Client: The target is the bacterial large ribosomal subunit protein bL17: MRHRKAGKKLSRNASHRRALLRNLVTELLRHGRIKTTLAKAKAMQSVAEKMITLGKRGDLHARRQALSFIQSKDMVHELFDTIAARYADRHGGYTRVLKLGQRQGDAAHIAIIELVEEK

The starting nanobody, numbered sequentially along its chain, is: QVQLVESGGGLVQPGRSLRLSCAASGYSISKVDMAWYRQAPGKQRELVASIEYFDGTKYADSVKGRFTISRDNGKNTVYLQMNSLKPEDTAVYYCNVGILDYWGQGTQVTVSS

Predicted complex (target, then binder):
Amino acid sequence: MRHRKAGKKLSRNASHRRALLRNLVTELLRHGRIKTTLAKAKAMQSVAEKMITLGKRGDLHARRQALSFIQSKDMVHELFDTIAARYADRHGGYTRVLKLGQRQGDAAHIAIIELVEEK
Amino acid sequence: QVQLVESGGGLVQPGRSLRLSCAASGYSISKVDMAWYRQAPGKQRELVASIEYFDGTKYADSVKGRFTISRDNGKNTVYLQMNSLKPEDTAVYYCNVGILDYWGQGTQVTVSS
């Protein structure tokens, strides 16, 4: 049985969406805080939290699963060895979206998404 | 450390063209959104153009058809080609790494007879 997304046109929405979300989640983990459109921040939030949940599991299967999405060994190491440890006693809610309103010039709805700080 | 250096501003007559450059160092711009903003005296900073990693280019209505944003990933540089310049385009132009909110120092563009 073949997948519907194989060999499709130059711009499949699902393919672009996955690549976009990969980039945004990776940069969020790398920098702790990014600024983007509200729609993108909302779309990436559950994916980012799933990655942190994988890091909290810590086993080899979780690490391979995270690597298949993030595709950066250095960022997966940081996620599993440093970032996830911050949330050992927390059950969800690892990220927060802060609405910044509409951008001057084109009126796009802008937001910040950030990793929640633990003490 | 990320640095953004804008260049190419100056004084030009209405109807002429300028090309602005923004050279980035300490951060690869190939997989992030980049933007040009401008700020005229007494006004808020406004988006002029953005070039988005997967979503193409976007322009403020006031510059559509006249300005073109582009990037050269090999030089880690973003450009703003400004054609048919008007006195209303007079401003300091800033380069920005959107997702990290990093800004350059700006370059002055003055369109005047």
């Amino acid at each position: 049985m073949r997948h519907r997304k194989a060999g499709k046109k130059l711009s499949r929405n699902a393919s672009h969406r996955r690549a976009l979300l990969r980039n945004l989640v990776t940069e969020l983990l790398r920098h702790g805080r990014i600024k983007t459109t509200l729609a993108k921040a909302k779309a990436m939030q559950s994916v980012a939290e799933k990655m942190i949940t994988l890091g909290k599991r810590g086993d080899l299967h979780a690490r391979r699963q995270a690597l298949s999405f993030i595709q950066s060994k250095d960022m997966v190491h940081e996620l599993f060895d440093t970032i996830a440890a911050r949330y050992a006693d927390r059950h969800g809610g690892y990220t927060r979206v802060l609405k910044l309103g509409q951008r001057q010039g084109d009126a796009a709805h802008i937001a910040i998404i950030e990793l929640v700080e633990e003490k | 450390q990320v640095q953004l250096v804008e260049s190419g501003g100056g004084l030009v007559q209405p109807g002429r063209s300028l090309r602005l450059s923004c050279a980035a160092s300490g951060y690869s711009i190939s997989k992030v959104d980049m933007a040009w903003y401008r700020q005229a005296p007494g006004k808020q900073r406004e988006l002029v153009a953005s070039i988005e990693y997967f979503d193409g280019t976007k322009y403020a209505d006031s510059v559509k058809g006249r300005f073109t944003i582009s990037r050269d990933n090999g030089k880690n540089t973003v450009y703003l080609q400004m054609n048919s310049l008007k006195p209303e385009d007079t401003a300091v132009y800033y380069c920005n790494v959107g997702i990290l909110d990093y800004w350059g120092q700006g370059t002055q563009v003055t369109v005047s007879s």

Consultant: None of these binders has been made or tested, so every structure and binding effect is a prediction.

Client: The first design swaps the binder's Asp33 to Ser in CDR1 and Leu100 to Ala in CDR3. Asp33 forms a salt bridge with target Lys40, and Leu100 rests against target His31. What happens?

Consultant: It is far inferior by the score, with no reliable binding pose. Losing the charge pair, the hydrophobic contact or both could be responsible. The starting nanobody remains the parent, the design that further swaps build on.

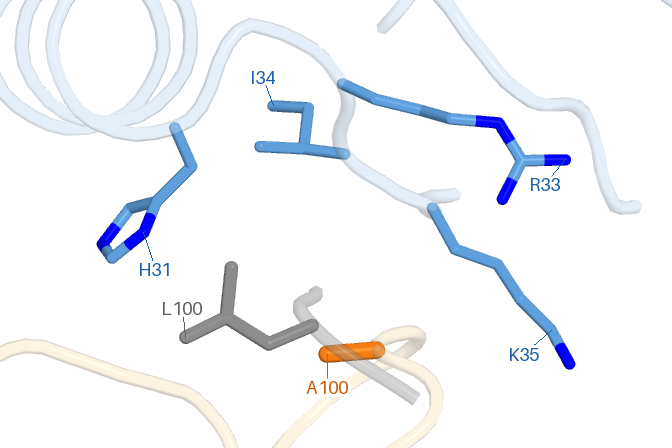
Leu100 to Ala, overlaid on the parent's pose near target His31 and Ile34, with the old side chain gray, the new one orange and target residues blue. Dashes in these pictures mark polar contacts in a single prediction; the text counts only contacts that most of the models share.

Client: What about Lys31 to Arg, Glu52 to Arg, Phe54 to Ala and Ile99 to Pro? On the target, Lys31's backbone hydrogen-bonds to Asn23, Glu52 pairs with Lys40, and Phe54 touches Ala19 and Leu20. Ile99 lies against Glu27 and Ile34 and bonds backbone to backbone with Lys35.

Consultant: The predicted effect is strongly negative, and the complex is uncertain. Arginine would face a like charge in target Lys40, and proline has no backbone NH to donate, but neither swap is isolated.

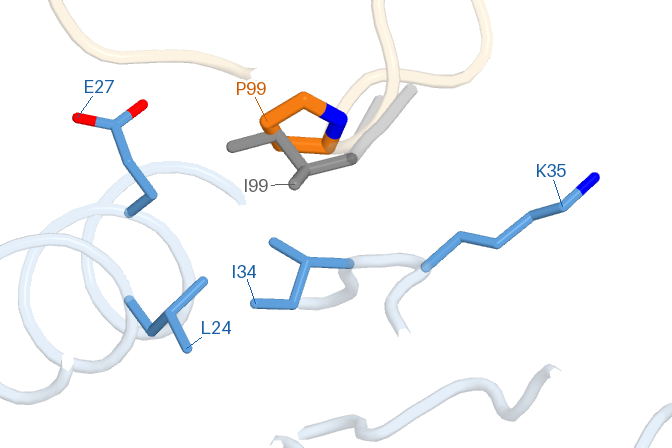
Ile99 to Pro, overlaid on the parent's pose near target Glu27, Ile34 and Lys35.

Client: Suppose Glu52 to Arg comes with Tyr53 to Glu, Phe54 to Trp and Asp101 to Leu? Tyr53 in CDR2 touches target Asn23, and Asp101 in CDR3 pairs with target Lys35.

Consultant: That is expected to hurt greatly, and no dependable pose emerges. Two salt bridges to target lysines are given up together, a plausible cause.

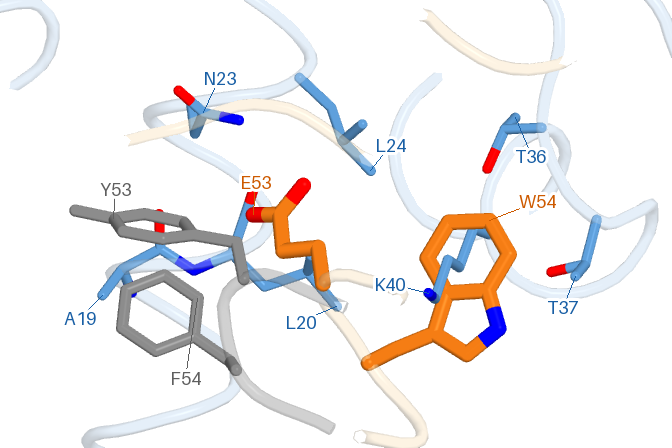
Phe54 to Trp and Tyr53 to Glu, overlaid on the parent's pose near target Ala19, Leu20 and Asn23.

Client: And Glu52 to Tyr with Ile99 to Asp, at the contacts with target Lys40 and Ile34?

Consultant: The design is predicted to bind far more weakly, with its placement unresolved. Tyrosine cannot make a salt bridge, and aspartate may be repelled by target Glu27.

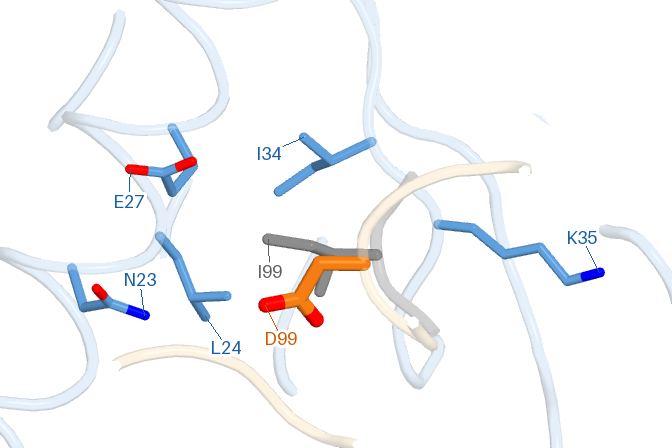
Ile99 to Asp, overlaid on the parent's pose near target Glu27, Ile34 and Lys35.

Client: How about Lys31 to Glu, where the backbone meets target Asn23, plus Ile99 to Asn, beside target Ile34?

Consultant: Together they are predicted to diminish binding sharply. Without a trustworthy pose, I cannot separate the charge reversal from the loss of a hydrophobic side chain.

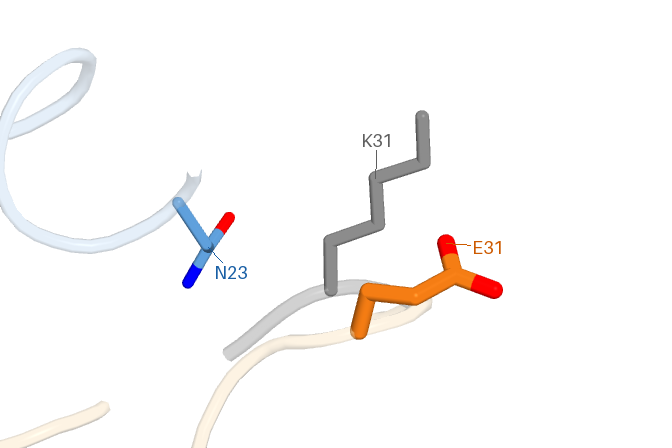
Lys31 to Glu, overlaid on the parent's pose near target Asn23.

Client: Next come Lys31 to Ser, Phe54 to Trp, Gly98 to Asp and Leu100 to His. Gly98 in CDR3 only grazes target Lys35, while the others meet target Asn23, Ala19, Leu20 and His31.

Consultant: This set is far inferior by the score and has no settled pose. Tryptophan might crowd the target helix carrying Ala19 and Leu20, though any of the swaps could contribute.

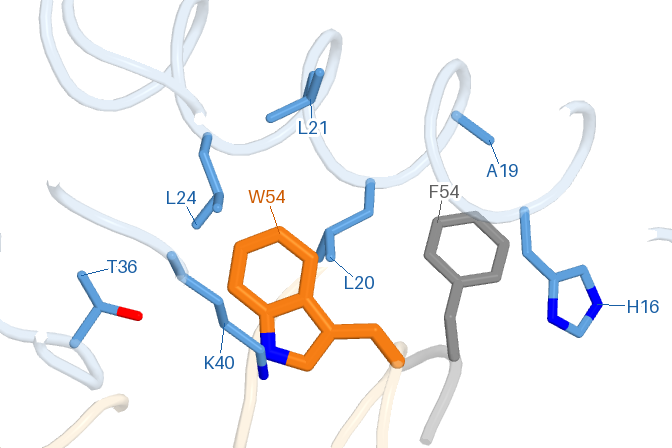
Phe54 to Trp, overlaid on the parent's pose near target His16, Ala19 and Leu20.

Client: What of Phe54 to Tyr, Asp55 to Arg, Gly98 to Ala and Leu100 to Asp? Asp55 in CDR2 has no lasting contact, and the rest sit by target Leu20, Lys35 and His31.

Consultant: They are expected to hurt badly, leaving the binder's position uncertain. Two hydrophobic contact residues become more polar and a charge reverses, so the cause is ambiguous.

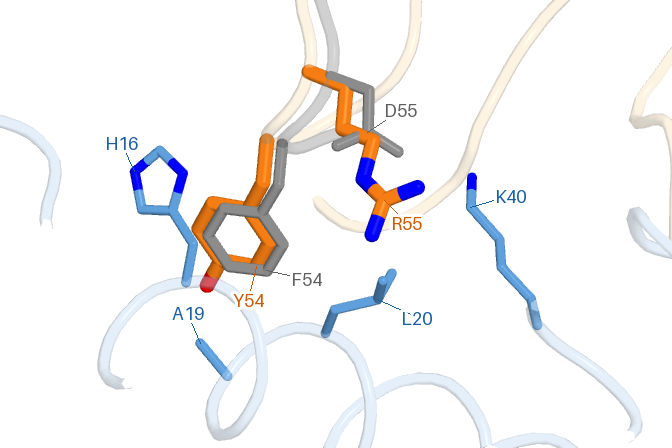
Phe54 to Tyr and Asp55 to Arg, overlaid on the parent's pose near target Ala19, Leu20 and Lys40.

Client: Take Lys31 to Glu, Gly98 to Glu, Ile99 to Asp and Leu100 to Asn. The old residues meet target Asn23, Lys35, Ile34 and His31, respectively.

Consultant: The predicted effect is heavily negative, with no credible complex. Stripping both hydrophobic side chains from this stretch of CDR3 may be too costly.

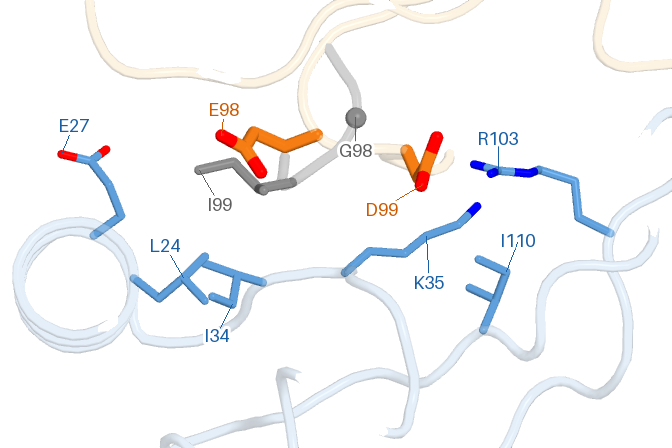
Ile99 to Asp and Gly98 to Glu, overlaid on the parent's pose near target Glu27, Lys35 and Arg103.

Client: What does Ile99 to Asn do alone, where isoleucine lies against target Glu27 and Ile34?

Consultant: It is predicted to bind much more weakly, again without a reliable pose. In this parent, isoleucine's packing probably helps hold CDR3 against the target strand.

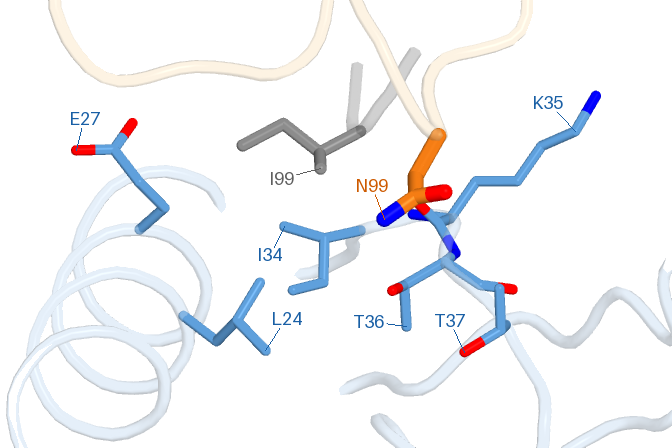
Ile99 to Asn, overlaid on the parent's pose near target Glu27, Ile34 and Lys35.

Client: And Val32 to Tyr in CDR1? The valine makes no steady contact.

Consultant: It is about level by the score, so the parent stays. Tyr32 leans on target Glu27 and hydrogen-bonds to it, but the binder's Tyr27 loses its own bond to that glutamate. One bond seems to replace the other.

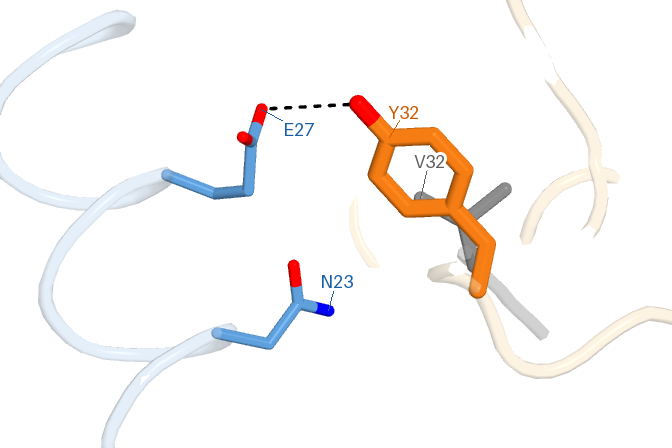
Val32 to Tyr, near target Asn23 and Glu27.

Client: How does Asp55 to Arg fare alone, given that the aspartate has no persistent partner?

Consultant: It is predicted to diminish binding greatly, and the pose becomes uncertain. Target Lys40 is nearby, so exchanging a negative charge for a positive one may turn attraction into repulsion.

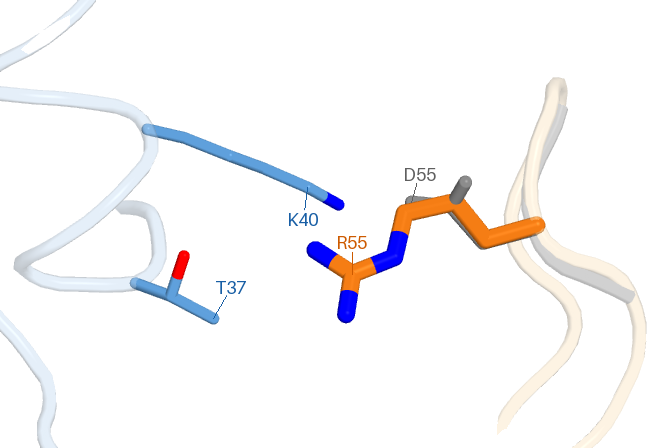
Asp55 to Arg, overlaid on the parent's pose near target Thr37 and Lys40.

Client: Consider Tyr27 to Ser, Glu52 to Thr, Phe54 to Val and Asp101 to Trp. The old residues engage target Glu27, Lys40, the Ala19 and Leu20 patch, and Lys35.

Consultant: The design is far inferior by the score, with no convincing pose. It gives up a hydrogen bond and two salt bridges, which together may explain the result.

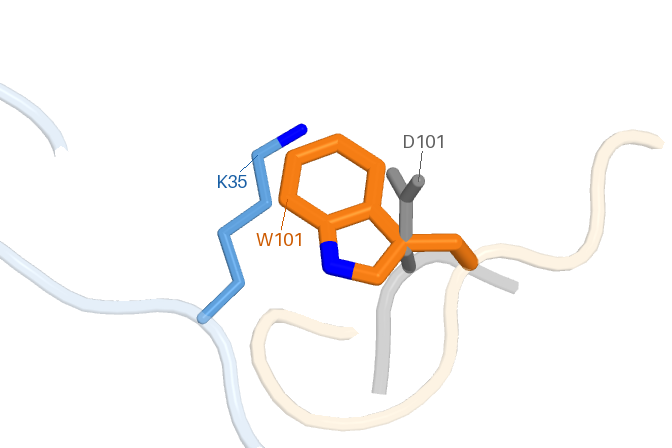
Asp101 to Trp, overlaid on the parent's pose near target Lys35.

Client: What about Asp55 to Ser, at that same position without a steady contact?

Consultant: The predicted effect is negative. Serine finds no partner either, although the binder's framework Gln44 gains a hydrogen bond to target Gln104. The contacts do not explain the drop, but a longer-range attraction to target Lys40 may be lost.

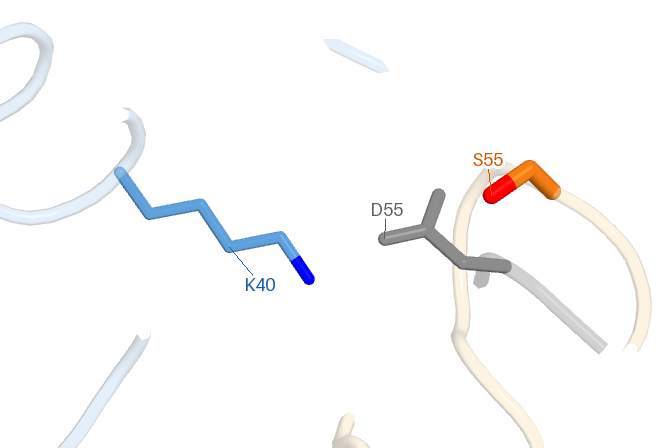
Asp55 to Ser, near target Lys40.

Client: And Phe54 to Leu, where the ring touches target Ala19 and Leu20?

Consultant: This is predicted to boost binding greatly, and it becomes the parent. Leu54 keeps only the contact with target Ala19. Perhaps a smaller hydrophobic side chain lets CDR2 settle better against the helix, since the binder's Asp55 forms a salt bridge with target Lys40 in this design.

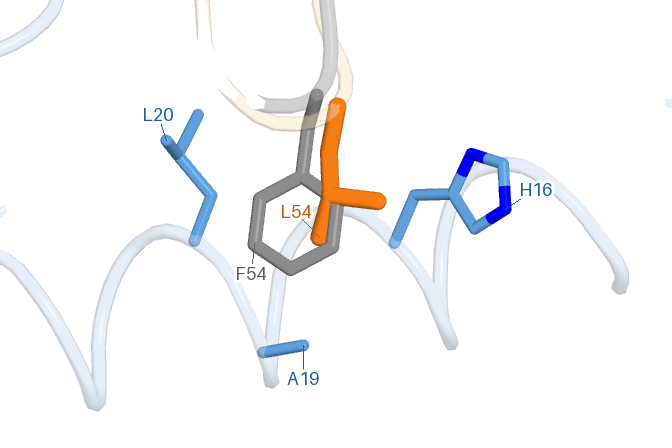
Phe54 to Leu, near target His16, Ala19 and Leu20.

Client: On that parent, what about Tyr59 to Met, Gly98 to Asn, Ile99 to Leu and Asp101 to Val? Tyr59 in CDR2 brushes target Asp106, Ile99 touches target Glu27 and Ile34, and all three CDR3 residues meet target Lys35.

Consultant: The combination is expected to hurt. Leu99 preserves isoleucine's contacts, Met59 has no steady partner, and Asn98 only skims target Lys35 and Arg103. Val101 loses the salt bridge to target Lys35, the likeliest cost, though it is not isolated.

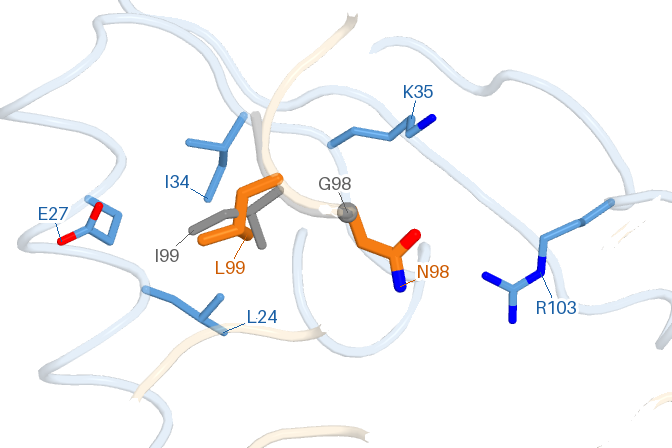
Ile99 to Leu and Gly98 to Asn, near target Ile34, Lys35 and Arg103.

Client: How about Lys31 to Pro and Asp55 to Gln? Lys31's backbone bonds to target Asn23, and Asp55 now lies against target Lys40 and pairs with it.

Consultant: The design is predicted to bind more weakly. Pro31 keeps the backbone bond, but Gln55 loses target Lys40. The binder's Tyr53 takes over target Ala19 from Leu54, and Ile99 slips off target Ile34. As with serine and arginine at 55, the missing negative charge probably matters, although proline may contribute.

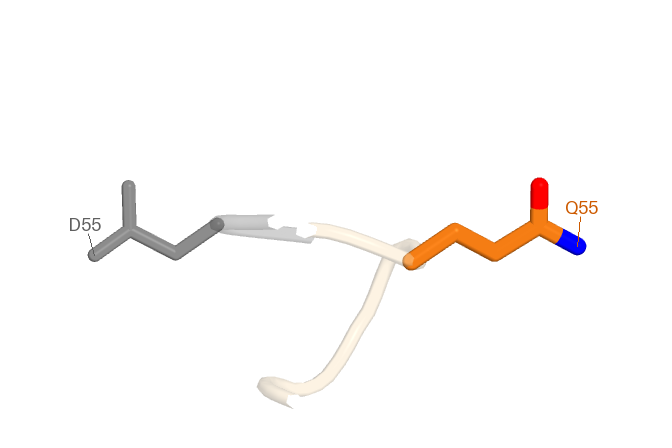
Asp55 to Gln, with the parent overlaid on the new pose and no target residue close enough to draw.

Client: Now take Lys31 to Ser, Val32 to Tyr, Ser50 to Glu and Ile99 to Asn. Val32 and CDR2's Ser50 have no stable contacts, Lys31 bonds to target Asn23, and Ile99 meets target Glu27, Ile34 and Lys35.

Consultant: This design is superior by the score and becomes the parent. Ser31 retains the backbone bond, and Tyr32 rests on target Glu27, hydrogen-bonding to it and to target His31. Glu50 forms a salt bridge with target Arg103, although the binder's Lys58 now sits near that like charge. Asn99 keeps the backbone pairing with target Lys35 and adds a side-chain bond to that backbone. Its poor showing alone suggests that context matters, and no single swap can take the credit.

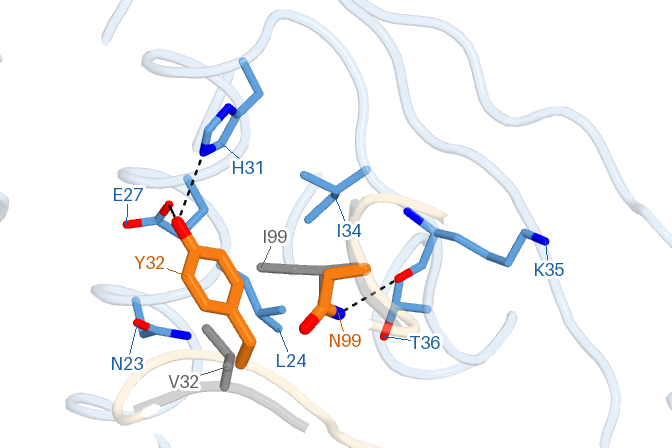
Ile99 to Asn and Val32 to Tyr, near target Glu27, His31 and Lys35.

Client: What about Tyr27 to Met and Gly98 to Glu? In this parent Tyr27 has no steady contact, and Gly98 just grazes target Lys35.

Consultant: The predicted effect is positive, and both swaps are carried forward. Met27 has no lasting partner, while Glu98 lies along target Lys35 and forms a salt bridge with target Arg103. An acid between two basic residues is the likely benefit, though methionine's share is unknown.

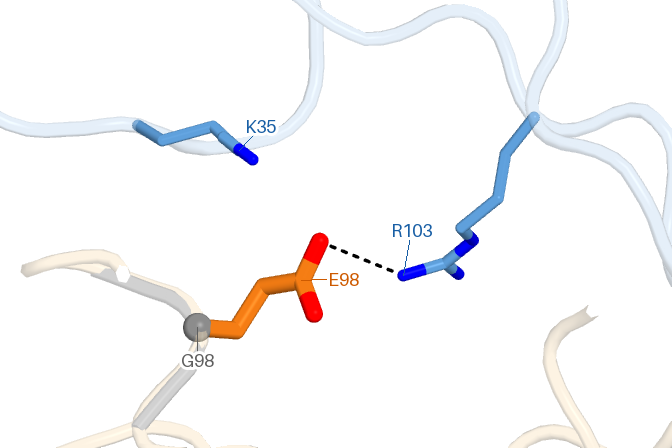
Gly98 to Glu, near target Lys35 and Arg103.

Client: And Asn99 to Leu? The asparagine holds the backbone of target Lys35 through both its own backbone and its side chain.

Consultant: That is predicted to diminish binding, so the parent stays. Leu99 keeps the backbone pairing and touches target Leu24, Glu27 and Ile34, and the binder's Asp33 regains its salt bridge with target Lys40. However, asparagine's side-chain bond goes, as does Tyr32's bond to target His31. In this setting, those hydrogen bonds seem worth more than the added packing.

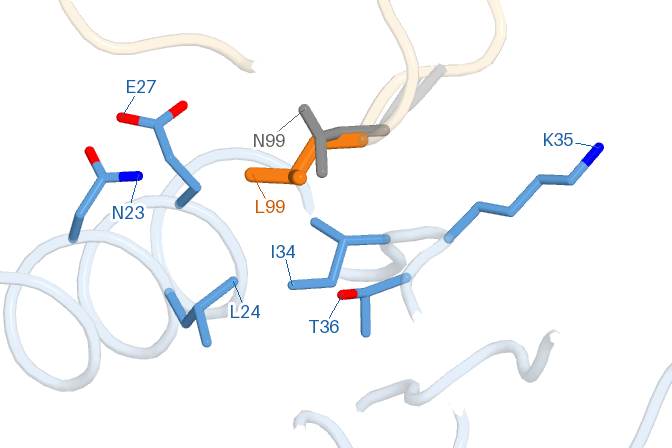
Asn99 to Leu, near target Leu24, Glu27, Ile34 and Lys35.

Client: Which design is best overall?

Consultant: The one carrying Met27, Ser31, Tyr32, Glu50, Leu54, Glu98 and Asn99. It is far superior to the start by the score, and its interface is predicted with confidence.

Its sequence is: QVQLVESGGGLVQPGRSLRLSCAASGMSISSYDMAWYRQAPGKQRELVAEIEYLDGTKYADSVKGRFTISRDNGKNTVYLQMNSLKPEDTAVYYCNVENLDYWGQGTQVTVSS

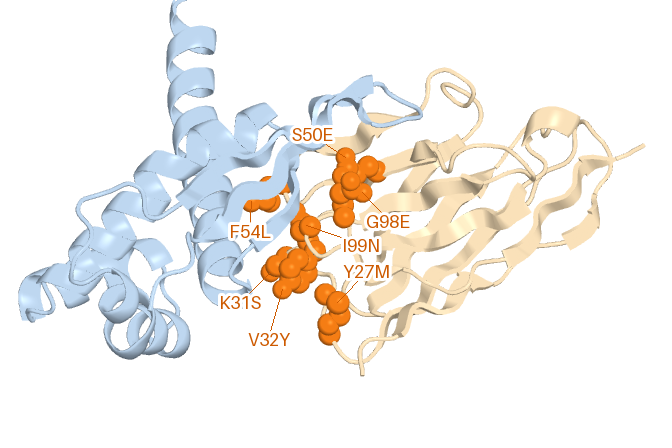
The whole final complex, with the target pale blue, the binder pale orange and side chains that differ from the start as orange spheres.

Client: So what does this target want from a binder?

Consultant: The predictions favor acids facing its basic residues: Glu52 and Asp55 for target Lys40, Glu50 and Glu98 for target Arg103, and Asp101 for target Lys35. Along the target helix, they favor leucine over phenylalanine at binder position 54, with Tyr53 against target Leu20 and Asn23, Tyr32 bonding to target Glu27 and His31, and Leu100 against His31.

Binder positions 31 and 99 supply backbone bonds to target Asn23 and Lys35. The side chain favored at 99 depends on context: isoleucine over asparagine at the start, but asparagine over leucine in the final design. Framework residues Tyr37, Gln44, Glu46, Leu47 and Ala60 cover the target from Arg103 to Asp106.

The predictions argue against neutralizing or, especially, reversing the charge at binder position 55. Less certainly, because these swaps come only in combinations, they disfavor removing the acids at 52 and 101, replacing Leu100 or putting proline at 99.